Fitting a minibinder to a charged helical surface

How does a small protein grip a surface where greasy side chains lie among charged ones? It has to cover the nonpolar atoms while leaving each charge access to water or to a suitable partner. That is the problem posed by this site on the DSP-PTPase phosphatase fused to NAD+ Kinase domain-containing protein from Gemmatimonadota. The sequence shown may be just one domain of that protein.

The target sequence is: MLRKLAAVFPMSQLLDAIAGVPNASEPIPGIVTGGQPTLEHLAALKRAGCKVVIDIREGMEPQPFKRPEAVVQAGLEYRHIPVGHGAVSDATFGRLVDAVRELAGRTPAFVYCSSANRVGGALLPYFMLEQGVEEEDAVAQALRVGLRSAELMEQALEYVRSRQGV

The starting binder, 89 residues long, is: MRERRRSERERRRISLTLRILQIVIRQLEREREEIRSMEDPAERRREAEAFLAMLLDLYQLVEQHYGPPVSPSLREEFERVIRLLERLL

The two are predicted to dock like this:
């Protein structure tokens, strides 16, 4: 009957592909975010046209699959930008902002941690520095992504201030 | 010298924490009807629980560093949003 249009509309198919991860969201067209995926989610992401998976969990955190192996075997590019639960360095925030800038509008991608809390913290500087979103609205967007740590939010906003010269 | 520098850093952190608390409160008040109208009860409950935890953490951080309760106006706003979220559990 009607052919599936997944290749024509990867954004809506990407979000469907991660249904069931914690805090599934598409805060930037073509960039989906969430918590820990399963092997089935990785396969669904590939079928939906995803190209890159950014894992921001630390190396010691257990996951239900081996990484990078499971991601690569699913046919996806694996990138690892580890973010801990302690202080996040300016360099780490910069790497996350740079990675999202590279991919946004160009390359379908999935960014994940355990619950999307750290992903929300990573995107807060992107919303403000790259999209020019005002602070209160950027916080609202980060909360919708999954940011729930007061300390991480403080660190992200301090990073933004340092880059804006305030 | 050392004591003064630590006091200034601590004051800046408390000020940022207080601003964040105020922003989150205002955001939740603006989105109250959207939260209430969420179709999936499990998702609504998860969001309410997560925001409750965040607000309580922020409030505790302000109280631990600042001492006496925040302004009566801010406390009233905080309590109002807490009640909103508790009704969603």
């Amino acid at each position: 009957m009607l052919r599936k249009l997944a290749a024509v509309f990867p954004m809506s198919q990407l979000l469907d592909a991660i249904a069931g991860v914690p805090n599934a969201s598409e805060p930037i067209p073509g960039i989906v975010t969430g918590g820990q995926p399963t092997l089935e989610h990785l396969a669904a992401l590939k079928r939906a046209g995803c190209k890159v998976v950014i894992d921001i969990r630390e190396g010691m955190e257990p996951q239900p699959f081996k990484r990078p192996e499971a991601v690569v075997q699913a046919g996806l590019e694996y990138r690892h930008i580890p973010v801990g639960h302690g202080a996040v360095s300016d360099a780490t925030f910069g790497r996350l902002v740079d990675a999202v800038r590279e991919l946004a509008g160009r390359t379908p991608a999935f960014v994940y941690c355990s619950s999307a809390n750290r992903v929300g913290g990573a995107l807060l500087p992107y919303f403000m520095l790259e999209q020019g979103v005002e602070e209160e609205d950027a916080v609202a967007q980060a909360l919708r992504v999954g940011l729930r740590s007061a300390e991480l939010m403080e660190q992200a906003l301090e990073y933004v201030r340092s880059r804006q010269g305030v | 010298m050392r004591e003064r520098r630590r006091s200034e850093r601590e004051r800046r952190r408390i000020s940022l924490t207080l601003r964040i608390l105020q922003i989150v409160i205002r955001q939740l008040e603006r989105e109250r009807e959207e939260i209430r109208s969420m179709e999936d009860p499990a998702e609504r409950r998860r969001e309410a629980e997560a925001f409750l935890a965040m607000l309580l953490d922020l409030y505790q951080l302000v109280e631990q560093h600042y001492g006496p309760p925040v302004s009566p106006s801010l406390r009233e706003e905080f309590e109002r949003v807490i009640r909103l979220l508790e009704r969603l559990l």

The target's helices present nonpolar V139, A140, L143, A150, M153 and L157 among acidic E135, E136, E154 and E158 and basic R144 and R161, while a loop supplies R148. The binder meets them with its first two helices. All the structures and binding outcomes here come from computation, and none has been measured. Each variant is made from the best design so far, called the template.

What happens with M54D, in the binder's second helix, where methionine rests against target L143, R148 and M153? The calculation strongly disfavors it, and the starting design remains the template. The variant cannot be placed on the target with confidence. Although aspartate might seem a partner for R148, the likely difficulty is that it puts a short, charged group among nonpolar neighbors that cannot replace its water.

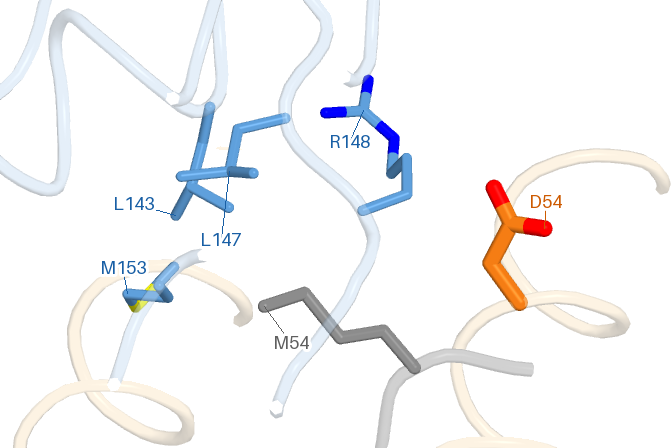
M54D is laid onto the template's pose, with the old side chain gray, the new one orange, and target L143, L147, R148 and M153 blue. Each close-up shows one of several predicted models, with close polar atoms joined by dashes; the text follows the consensus of the predictions, so the two can differ.

One turn earlier, binder A50 sets its methyl group against target R148. What does removing it with A50G do? The edit is predicted to stabilize the complex and joins the template. Glycine only grazes R148, but contacts appear along the first helix: binder R12 hydrogen-bonds to the backbone of target V166, and binder L16 and T17 settle against target R161 and E154, respectively. Glycine usually costs a helix some stability, so perhaps the extra room repays that cost by letting the binder seat better.

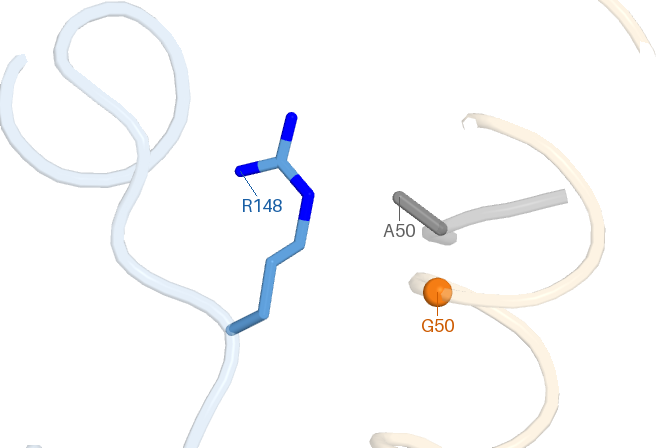
A50G is shown beside target R148.

Binder R26, in the first helix, forms a salt bridge with target E136. How does R26L fare? This variant is expected to be a much weaker binder and is set aside. Leucine hardly reaches E136, and the bridge from binder R30 to the same glutamate also disappears. A purely nonpolar side chain probably suits this charged edge poorly and may unsettle the pairing next to it.

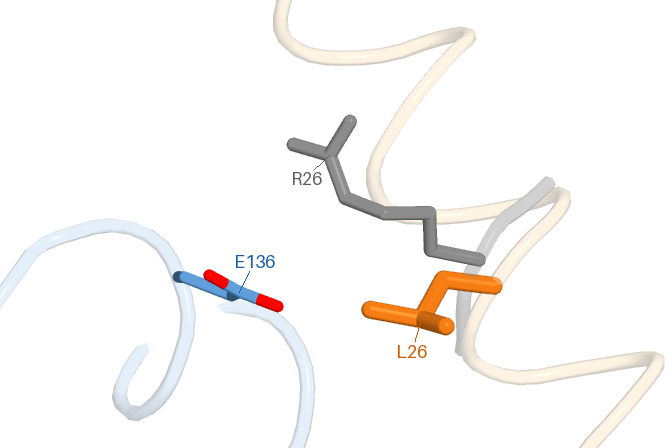
R26L is shown with target E136.

Does shape matter at binder L58, which touches target A150 from the second helix, when L58I swaps it for an isomer? The edit is expected to reduce affinity, so leucine stays. The binder takes a different pose, in which isoleucine has no lasting contact with the target. Isoleucine branches right beside the backbone, which may suit both the helix and the fit against A150 less well.

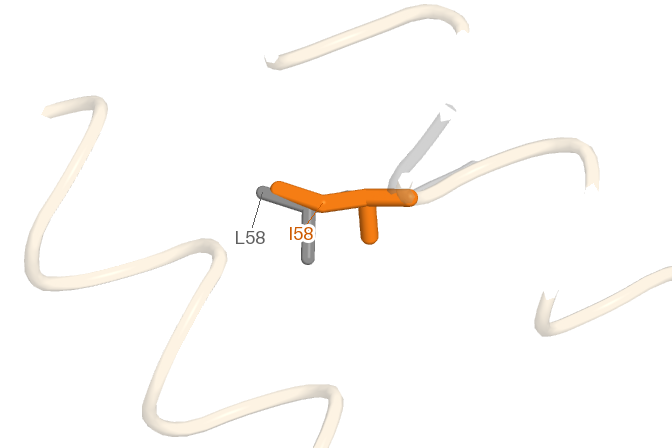
L58I is shown with the template laid onto the variant's pose and no target residue near enough to draw.

What if L58V puts a smaller side chain at that same contact with target A150? It is predicted to destabilize the complex and is also dropped. The pose again changes, and valine merely brushes target R148. Valine shares isoleucine's early branch, which suggests that this position depends on leucine's shape as well as its greasiness.

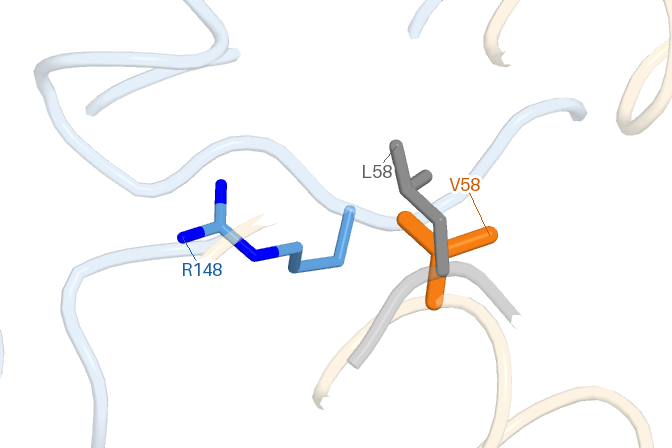
L58V is shown near target R148, with the template laid onto the variant's pose.

Binder E47, in the second helix, pairs its charge with target R148. What follows from E47I? The calculation disfavors it, and glutamate is retained. Isoleucine finds no consistent partner, and the first-helix contacts that arrived with A50G are lost. The salt bridge may help hold the binder in register along its length.

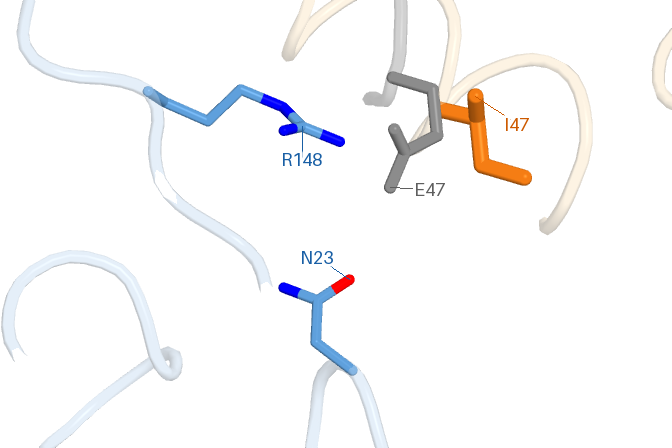
E47I is shown with target N23 and R148.

Returning to binder M54 and its contacts with target L143, R148 and M153, what does M54L bring? It is expected to enhance affinity, and the template becomes A50G/M54L. Leucine lies against target R148 and A150. Unlike aspartate, it keeps this patch nonpolar, and with fewer rotatable bonds than methionine it may give up less freedom on binding.

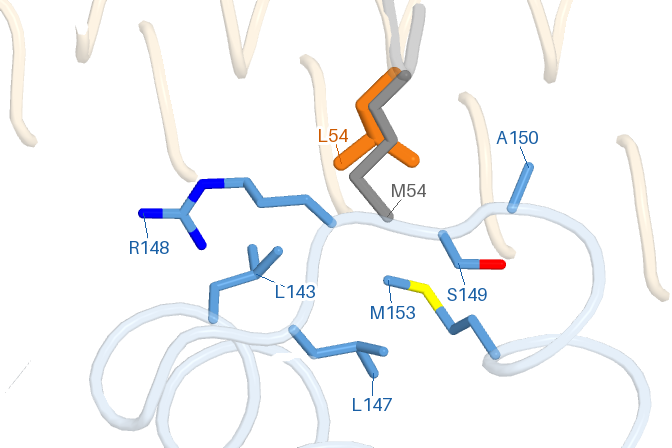
M54L is shown among target L143, L147, R148, S149, A150 and M153.

How does this template respond to R26V, which replaces the binder arginine that bridges to target E136? The edit is predicted to destabilize the complex greatly and is not kept. No reliable binding arrangement emerges, so there are no new contacts to interpret. Like leucine, valine offers the glutamate nothing polar, and its low preference for helices could add to the cost.

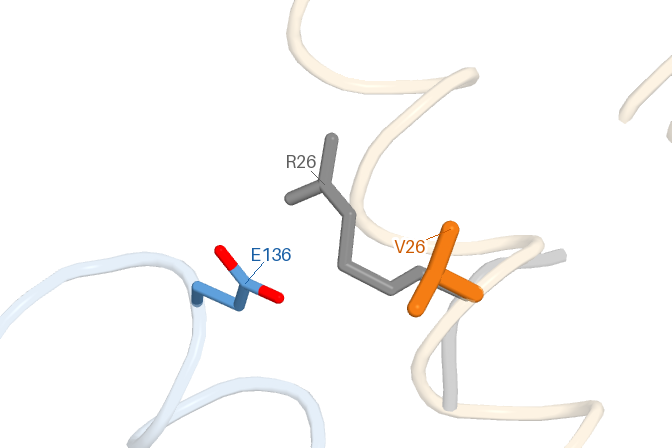
R26V is laid onto the template's pose beside target E136.

Binder T17, in the first helix, both hydrogen-bonds to target E154 and leans against it. What is the effect of T17L? The variant is expected to be a stronger binder and becomes the template. Leucine gives up the hydrogen bond but stays against E154, and binder R13 now nestles against that residue too. Binder R12 replaces L16 as the contact to target R161, bringing two positive charges close. Plausibly, leucine's ease in a helix and its cover for the carbon stem of E154 outweigh a hydrogen bond that water could supply.

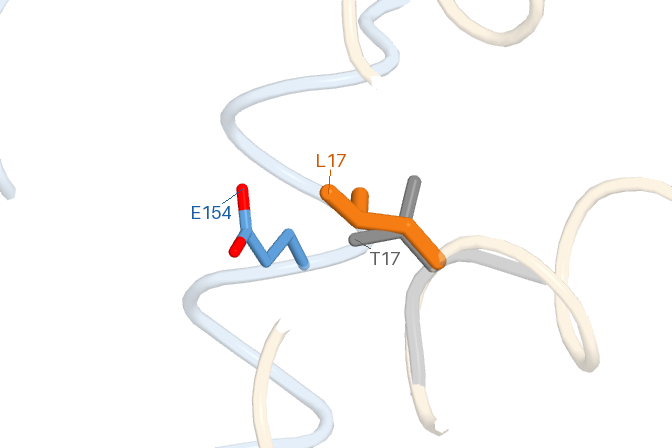
T17L is shown next to target E154.

Farther along the first helix, binder Q27 touches target A140 and L143. What happens when Q27Y puts a ring there? The calculation favors the edit, and it is carried forward. Tyrosine keeps both contacts and extends to target R144. Around target R161, binder L16 returns, R12 withdraws and the like charge of R19 draws near, while binder I23 loses a contact with target E135. The ring probably covers the nonpolar patch more fully, with a hydroxyl that tolerates the charged border.

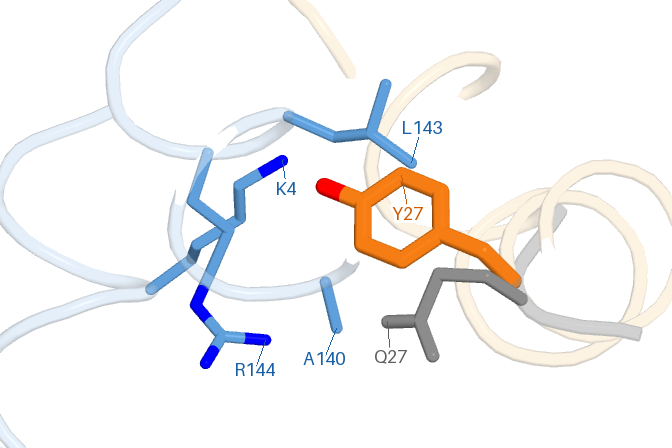
Q27Y is shown with target K4, A140, L143 and R144.

Binder P41, early in the second helix, has no regular contact with the target. Does P41D make a difference? Predicted affinity is essentially unchanged, and the template keeps proline. Aspartate does not engage the target either, and both residues are generally comfortable near the start of a helix.

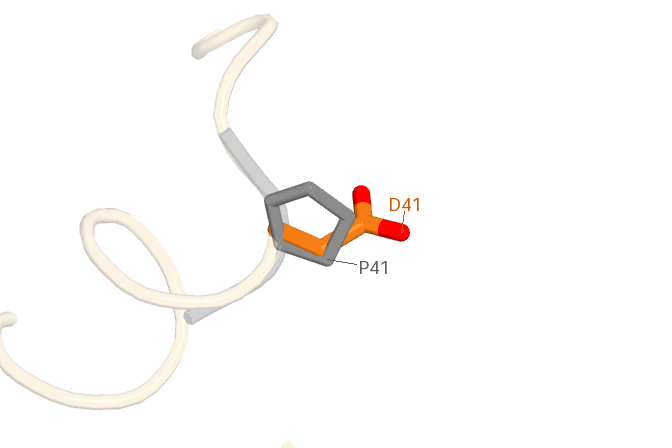
P41D is shown with no target residue within drawing range.

What about R12A, at a first-helix arginine that has touched the target in earlier templates but has no settled partner in this one? The calculation has no real preference, so the edit is not adopted. Alanine likewise stays clear of the target, suggesting that the arginine's shifting contacts contribute little here.

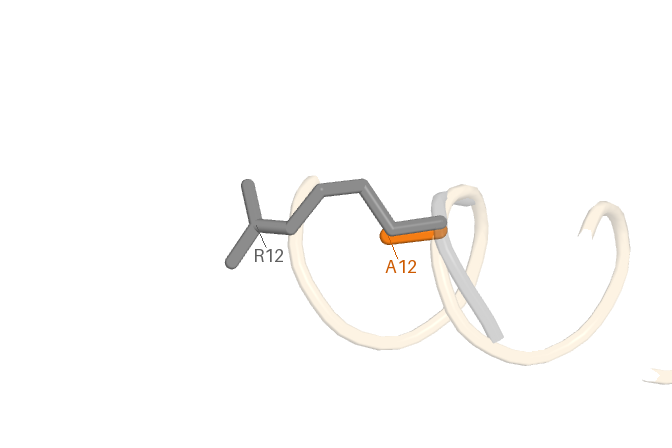
R12A is shown without target residues, as none lies close enough.

Binder V24 sits in the first helix against target M153. How does the larger side chain of V24F fare? It is expected to reduce affinity sharply, and valine remains. Phenylalanine contacts target A140 and L143 instead, with the binder in a different pose. The ring likely cannot fit the space that valine occupies, and it may compete for the patch that binder Y27 covers in the template.

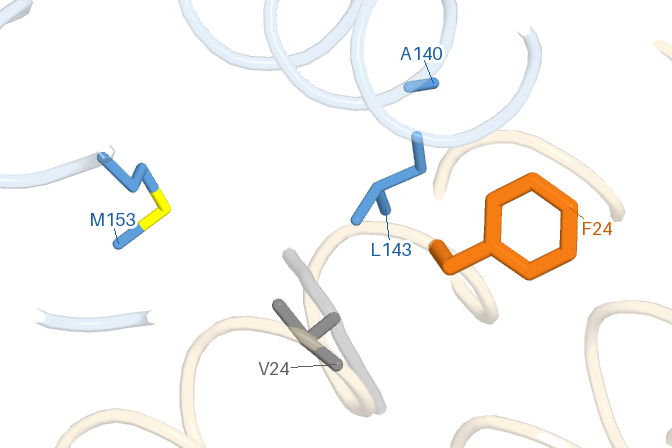
V24F is shown with target A140, L143 and M153.

A turn away, binder I20 lies across target M153, E154 and L157. What comes of shortening it with I20A? The complex is predicted to be about as stable as before, and the template is unchanged. Alanine only skims M153 and L157, while binder L16 gains contacts with target E154 and E158. That neighbor may make up for the lost bulk, so even a central residue can prove replaceable.

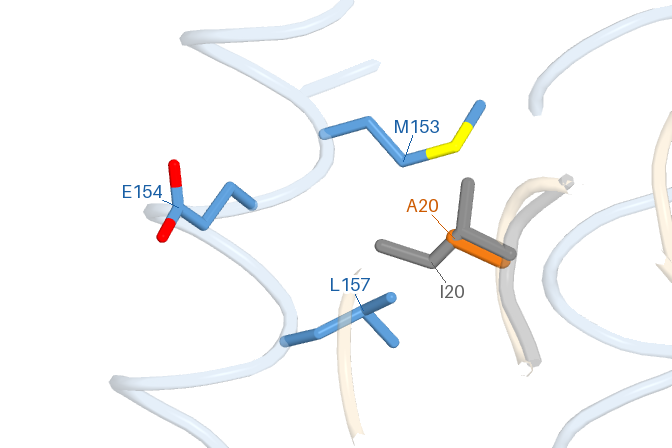
I20A is shown facing target M153, E154 and L157.

Binder E34, late in the first helix, holds no persistent contact with the target. Does removing its charge with E34A matter? The variant is expected to bind about equally well and is not carried forward. Alanine gains no partner, and the distant contact between binder L16 and target R161 lapses at no evident cost. This charge appears to matter little to the interface.

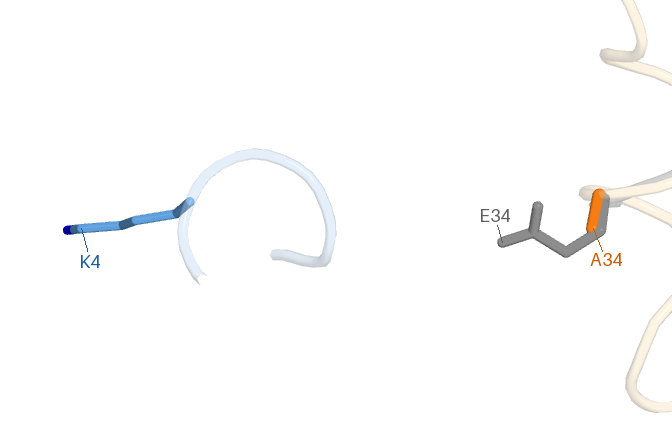
E34A is shown with target K4.

In the second helix, binder L61 makes glancing contact with target A150. What does L61V do? It leaves expected affinity about level, so leucine is kept. Valine falls out of contact, and binder R12 moves up to target R161 as L16 and R19 move away. The same swap is disfavored at binder position 58, so position 61 is probably too peripheral for its shape to count.

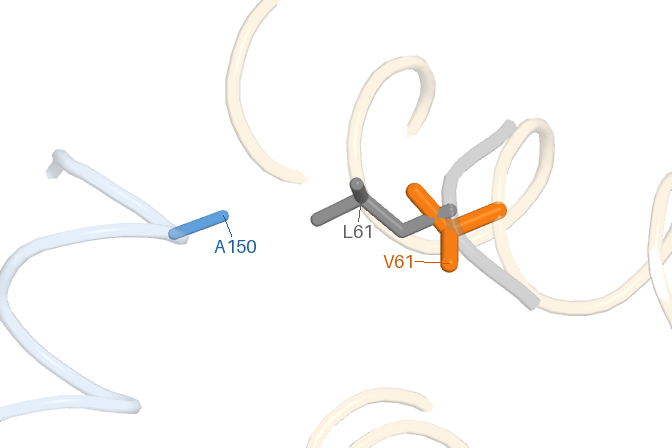
L61V is shown near target A150.

What happens when R26H puts histidine in place of the binder's salt-bridge partner for target E136? The calculation rates it about even with the template, which keeps arginine. Histidine makes only faint contact with E136, binder R30 keeps its bridge, and binder R19 is no longer close to target R161. The bridge from position 26 therefore seems dispensable here. Histidine's polarity may be what separates it from leucine and valine, although those edits are made on earlier templates, which clouds the comparison.

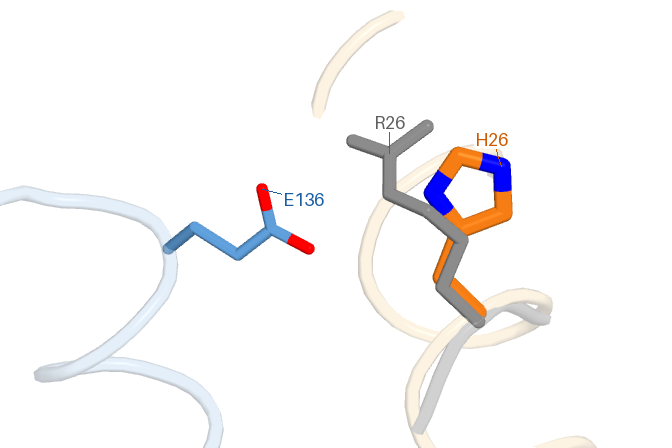
R26H is shown beside target E136.

The best design overall is T17L/Q27Y/A50G/M54L. It is expected to be a much stronger binder than the starting design, and its interface is predicted with confidence.

Its sequence is: MRERRRSERERRRISLLLRILQIVIRYLEREREEIRSMEDPAERRREAEGFLALLLDLYQLVEQHYGPPVSPSLREEFERVIRLLERLL

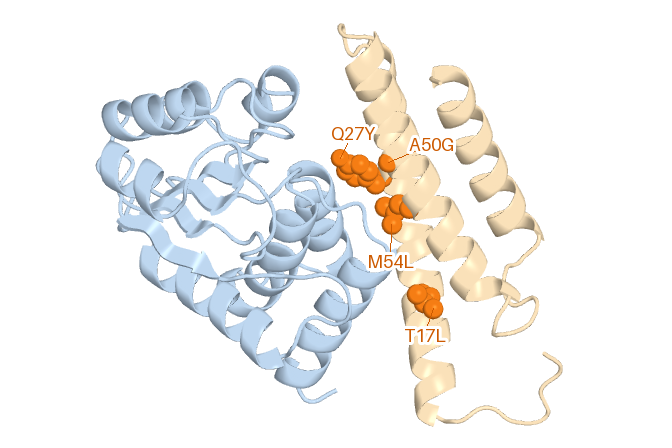
The whole final complex is shown with the target pale blue, the binder pale orange and the T17L/Q27Y/A50G/M54L edits as orange spheres.

What, then, does this target want from a binder? The predictions favor a nonpolar center with carefully matched shapes. On the binder's first helix, that means leucine at 17 against target E154, a compact valine at 24 against M153, and tyrosine at 27 across A140, L143 and R144. Binder L16, I20 and I23 complete that face, though position 20 tolerates alanine. On the second helix, the predictions favor glycine at 50 beside target R148, leucine at 54 against R148, A150 and, in the final complex, M153, and leucine at 58 against A150.

Around that center, the favored design matches charges: binder E47 with target R148, R13 with E154, R19 with E135, and R26 and R30 with E136. Of these binder positions, only 47 and 26 are tested, with glutamate preferred over isoleucine at 47 and either arginine or histidine serving at 26. The edits at binder positions 12, 34, 41 and 61 make little predicted difference. What the calculation disfavors is aspartate at 54, a bulky ring at 24, isoleucine or valine at 58, and aliphatic side chains at 26 or 47, where the binder faces the target's charges.